# Fitting a minibinder to a DMP19 DNA mimic, swap by swap

A tyrosine on a loop, set among acidic residues, is the landmark of this binding site. It belongs to our target, a DNA mimic protein DMP19 C-terminal domain-containing protein from Bacteroidota.

Target sequence: MTKIPILDTLLSSEDTNGSIIELDNFIGELCEYGDDISKLTDYQKSFYLNQNLEREINNGGFNQYFRNSSGDNAHETILSLKAIGADSTADILQKAINQFPNKNVPKDRDERTVIVEQIEETADEVWSDLDQKFHEYEDDLNTLNIEYVKKYKEFF

Starting minibinder, 71 residues: PTLEELAKMTAKERTEYYMSLPVKDLEKMKKLAKQLFEKALEVPGEESKKFYQAASNLAIAYQEVAAELKK

Every structure and binding outcome here is computed, and nothing is measured.

That tyrosine is target Y33, and the binder's helices 3 and 4 both lie against it. Each round alters the best design so far and is compared with it. Residues belong to the binder unless marked as the target's.

## Round 1: Y62E

Q: Does Y62E, in helix 4, hurt predicted binding?

A: Yes, badly. Y62 rests against target E32 and Y33 and hydrogen-bonds to the former. Glutamate gives this up and puts a negative charge near target D35, while A59 loses touch with target Y33. Lost packing and repulsion probably both contribute, and the swap is dropped.

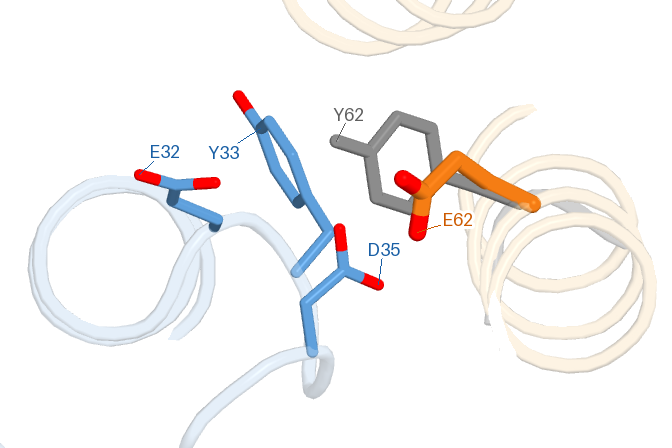
Y62E beside target E32, Y33 and D35, with the old side chain gray, the new one orange and target residues blue. Each close-up shows one of several predicted models, with close polar atoms joined by dashes; the text counts only contacts that most of the models share.

## Round 2: P22G

Q: Would the P22G variant be expected to bind more weakly than the best design so far, or more strongly?

A: More strongly, most likely, and G22 is carried forward. Neither residue makes lasting contact with the target from this loop position, so the contacts do not explain the gain.

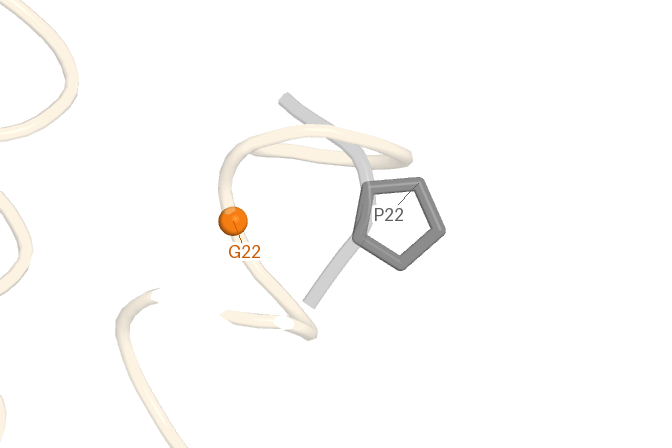
P22G, with the old binder laid onto the new pose and no target residue near enough to draw.

## Round 3: K34Q

Q: Does K34Q, in helix 3, make a better predicted binder?

A: No, it is about the same. A salt bridge to target E29 becomes a hydrogen bond, which suggests that the positive charge is dispensable. K34 stays.

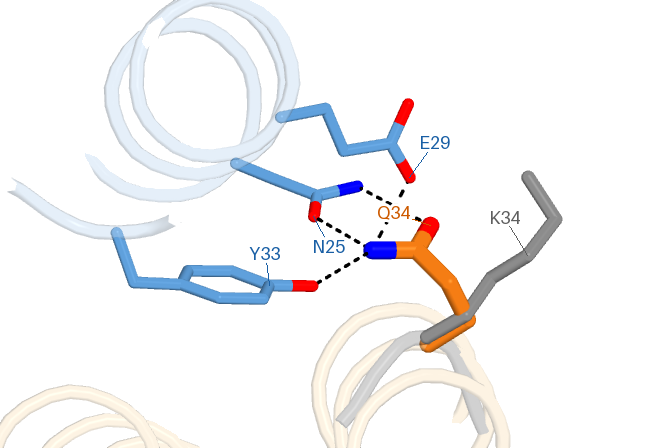
K34Q with target N25, E29 and Y33.

## Round 4: A33I

Q: Compared with the best design so far, does the A33I version have improved binding?

A: No, predicted binding declines, so alanine stays. Both side chains reach target Y33 from helix 3, but with isoleucine, A59 loses that ring and Y62 loses its hold on target E32. The added bulk may disturb how its neighbours sit.

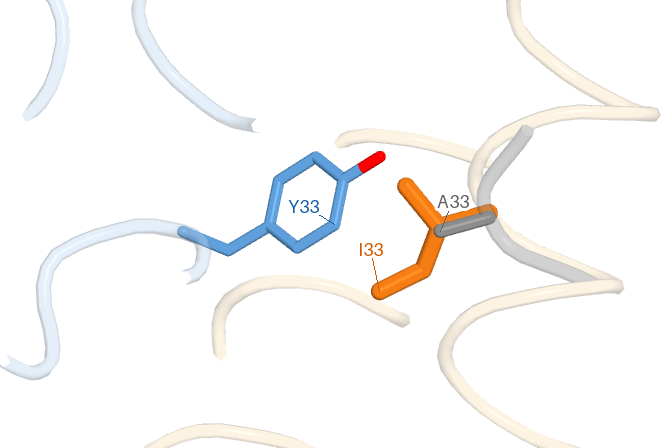
A33I beside target Y33.

## Round 5: N57D/L69A

Q: Does binding get worse or better with N57D/L69A, both in helix 4?

A: Better, by prediction, and both swaps are kept. Where N57 simply leans on target N59, D57 hydrogen-bonds to it, as T15 now does too. F37 also gains contact with target D24. Position 69 has no lasting target contact before or after, so D57 is the tempting explanation, but neither swap is tested alone.

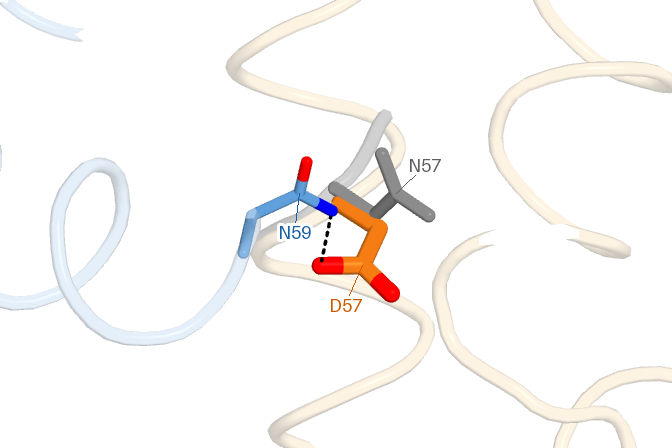
N57D beside target N59.

## Round 6: S48W/E64N

Q: Does S48W/E64N, in helix 4, hurt binding?

A: Yes, it hurts predicted binding, and both swaps are dropped. S48 only grazes target I21, whereas tryptophan lies against target N17 and I21. N64 hydrogen-bonds to target N68 and S69 but lacks glutamate's salt bridge to target R109. That loss may outweigh the new packing, though the two effects cannot be separated.

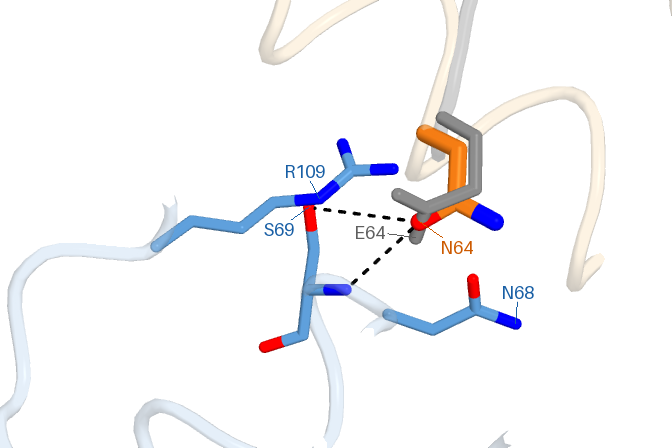
E64N with target N68, S69 and R109.

## Round 7: Q63H

Q: Would the Q63H variant, altered in helix 4, bind more weakly or more strongly?

A: Probably neither; the predictions are roughly equal. Glutamine touches target G34 and S69. Histidine adds target Y33 and D35 and hydrogen-bonds to the backbone of that loop. Extra contacts need not bring an advantage, and Q63 stays.

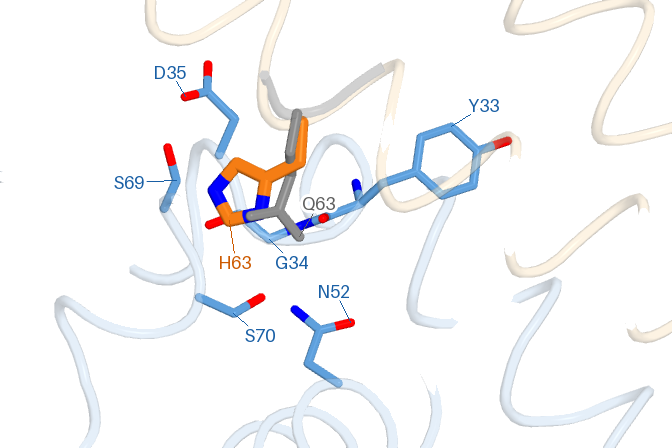
Q63H among target Y33, G34, D35, N52, S69 and S70.

## Round 8: I60L/E64D

Q: Does I60L/E64D, in helix 4, make this a better binder?

A: No, it is predicted to make a far worse one, and neither swap is kept. Like isoleucine, leucine meets target R55, E56 and N59, and aspartate retains the salt bridge to target R109. F37 loses target D24, but the contacts hardly explain so large a drop. Altered branching at 60, shorter reach at 64, or both could be responsible.

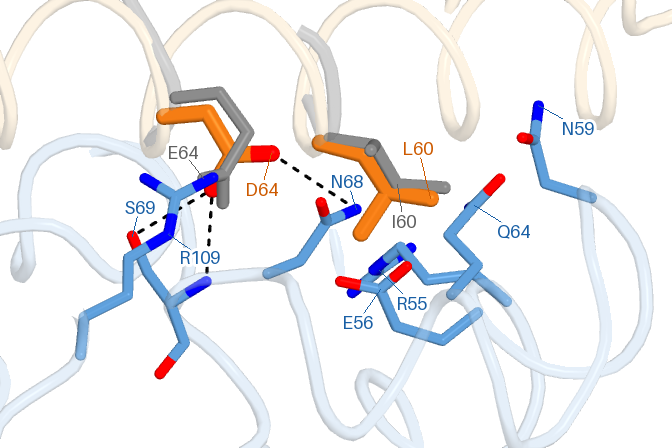
I60L/E64D with target R55, E56, N59, N68, S69 and R109.

## Round 9: S56Y

Q: Against the best design so far, does the S56Y version show improved binding?

A: No, predicted binding declines sharply, so serine stays. S56, in helix 4, nestles against target R55 and hydrogen-bonds to it. The tyrosine variant cannot be placed reliably, leaving its contacts unknown. A plausible reading is that the ring has no room here.

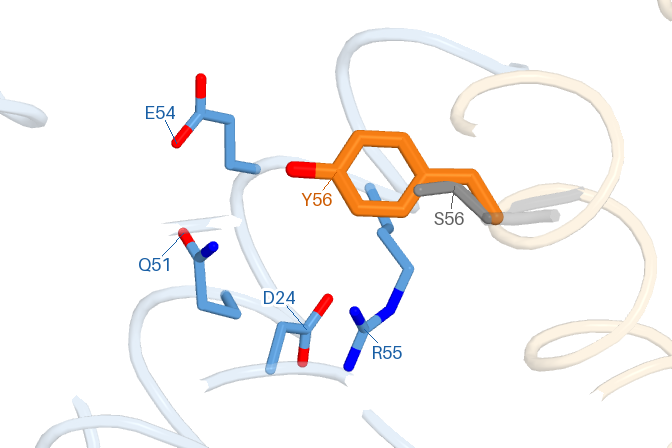
S56Y with target D24, Q51, E54 and R55.

## Round 10: E64Y

Q: Does predicted binding get worse or better with E64Y?

A: Much worse, and glutamate stays. E64 hydrogen-bonds to target S69, including its backbone, and forms a salt bridge with target R109. Tyrosine merely lies against that arginine. This single swap suggests that the polar network is valuable, despite the like charge of target E56 nearby.

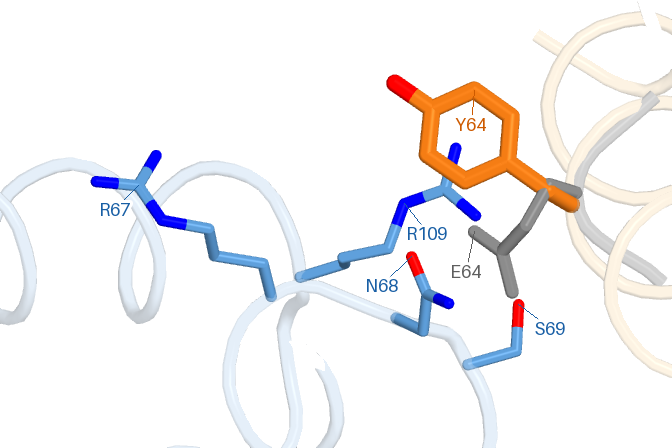
E64Y with target R67, N68, S69 and R109.

## Round 11: Y52E

Q: Does Y52E, in helix 4, hurt binding?

A: Yes, modelled binding suffers, so tyrosine stays. Y52 covers target I21 and D24 and hydrogen-bonds to target D24 and Q51. Glutamate keeps only target I21, and S56 loses its hydrogen bond to target R55. A carboxylate seems a poor substitute for a ring whose hydroxyl can donate a hydrogen bond to an acid.

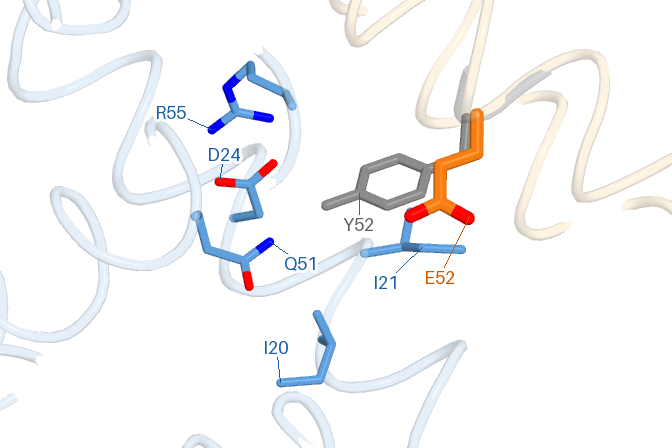
Y52E with target I20, I21, D24, Q51 and R55.

## Round 12: F37Y

Q: Would the F37Y variant, altered in helix 3, be a weaker or a stronger binder?

A: Probably neither; computed binding is about equal. Both rings sit on target D24 and N25, and the new hydroxyl hydrogen-bonds to the aspartate. That bond may only repay the cost of displacing water. F37 stays.

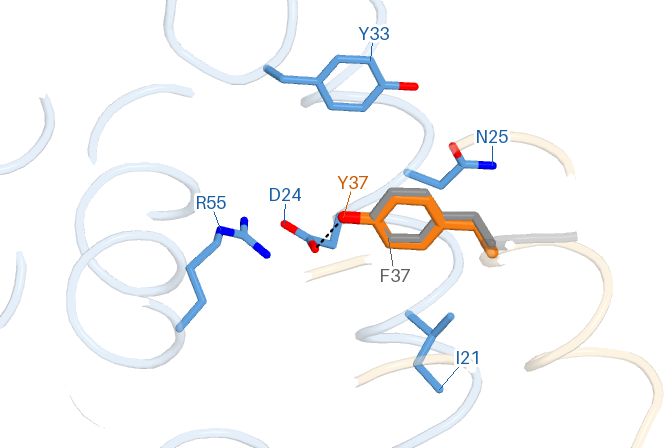
F37Y with target I21, D24, N25, Y33 and R55.

## Round 13: K34E

Q: Does K34E make this a better binder?

A: No, it is predicted to be much the same, and lysine stays. The salt bridge to target E29 gives way to contact between like charges, and F37 loses target D24. Taken with K34Q, this suggests that charge matters little here, perhaps because water screens it.

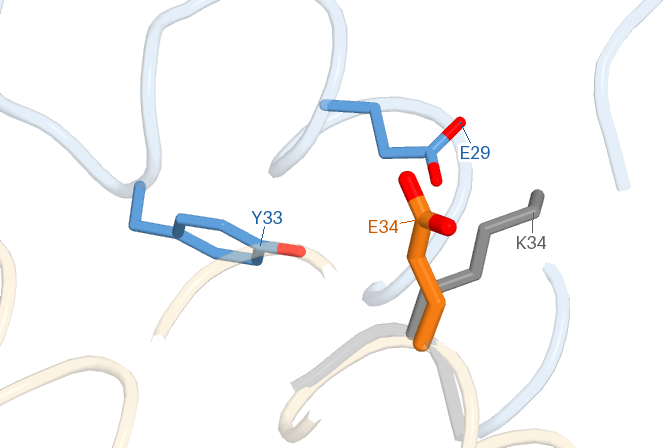
K34E with target E29 and Y33.

## Round 14: K30L

Q: Compared with the best design so far, does K30L, in helix 3, improve binding?

A: No, predicted binding declines, and the swap is dropped. Leucine preserves the contact with target Y33 but cannot form lysine's salt bridge to target E32, which also loses its hydrogen bond from Y62. This charge pair appears to matter more than the one at position 34.

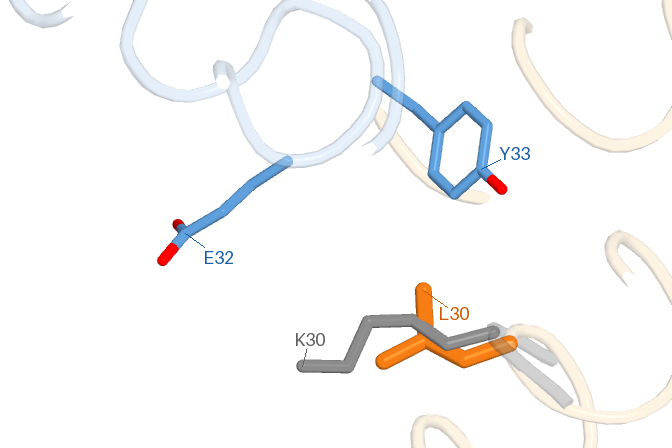
K30L with target E32 and Y33.

## Round 15: A59V

Q: Does binding get worse or better with A59V, in helix 4?

A: Better, the prediction says, and V59 is carried forward. Alanine touches target Y33, while valine spans target Y33 and R55, probably filling spare space between them. Y62 also switches its packing and hydrogen bond from target E32 to target D35, and Q63 leaves target G34.

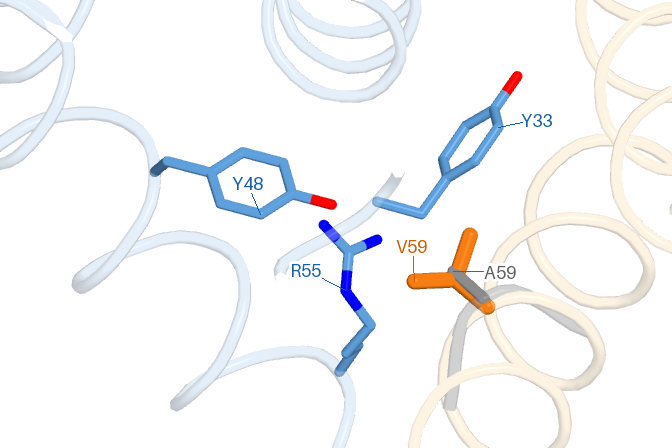
A59V with target Y33, Y48 and R55.

## Round 16: A67I/E68K

Q: Does A67I/E68K, near the end of helix 4, hurt binding?

A: Yes, it is expected to, and neither swap is kept. Isoleucine settles against target S69 and R109, which alanine only brushes. Lysine, however, forfeits E68's salt bridge to target R109 and finds no lasting partner, while A33, Y62 and E64 each lose some packing. Either the bulk or the charge reversal could be at fault.

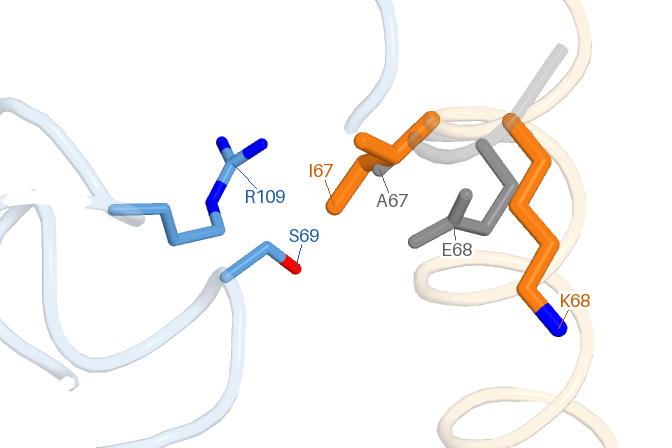
A67I/E68K with target S69 and R109.

## Round 17: V59I

Q: Would the V59I variant bind more weakly or more strongly?

A: Probably neither; it is predicted to be on a par. Isoleucine meets target Y33 and R55 as valine does, while A33 loses contact with that tyrosine. The extra carbon seems tolerated without adding anything, so valine stays.

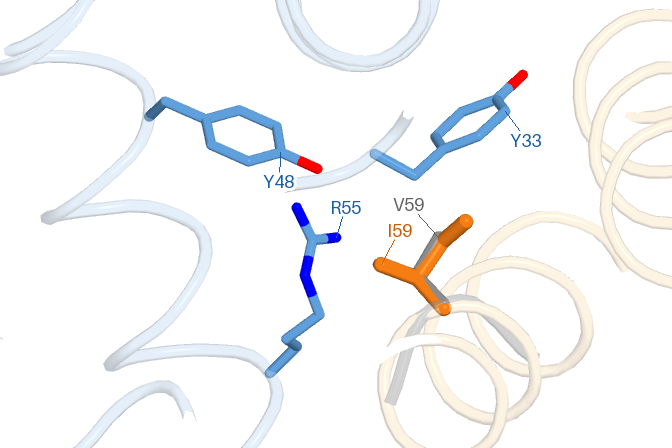
V59I with target Y33, Y48 and R55.

## Round 18: I60W

Q: Does I60W make a better predicted binder?

A: No, a far worse one, so isoleucine stays. Tryptophan still contacts target R55, E56 and N59, adding target Q64 and a hydrogen bond to target E56. Yet A33, Y52 and E64 lose packing on target Y33, D24 and S69, respectively. Such scattered losses suggest that the large ring unsettles the whole fit.

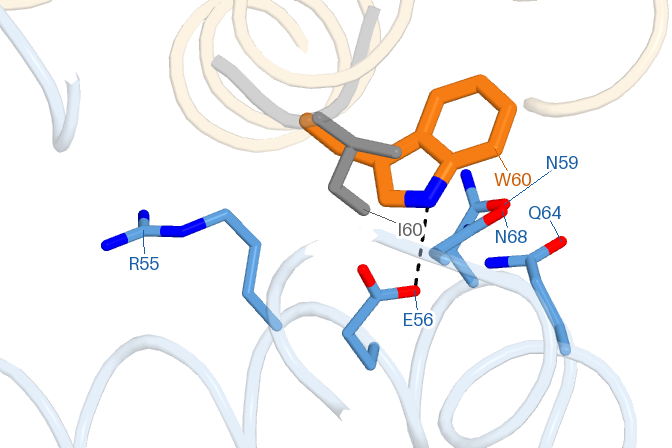
I60W with target R55, E56, N59, Q64 and N68.

## What this target wants

The best design overall carries P22G/N57D/A59V/L69A. It is predicted to bind far better than the start, and its interface is modelled with confidence.

Final sequence: PTLEELAKMTAKERTEYYMSLGVKDLEKMKKLAKQLFEKALEVPGEESKKFYQAASDLVIAYQEVAAEAKK

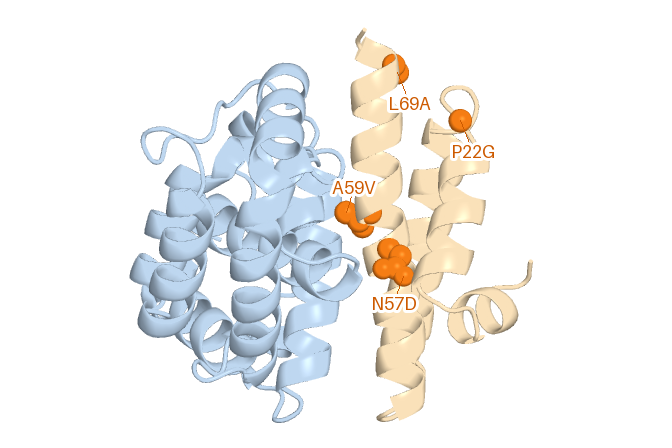
The final complex, with the target pale blue, the binder pale orange and side chains that differ from the start as orange spheres.

Around target Y33, the predictions favor a close fit: a small A33, valine or isoleucine at 59, an aromatic Y62, and a positive K30 paired with target E32. Near target I21, D24 and R55, they favor the ring and hydroxyl of Y52, a small polar S56 and isoleucine at 60. Toward target S69 and R109, they favor glutamate at 64 and, less certainly, at 68. They also favor G22, away from the interface, and D57 and A69 as a pair.

Positions 34, 37 and 63 tolerate the swaps tried. The predictions argue against extra bulk at 33, large rings at 56, 60 or 64, and glutamate in place of Y52 or Y62, both of which face acidic parts of the target.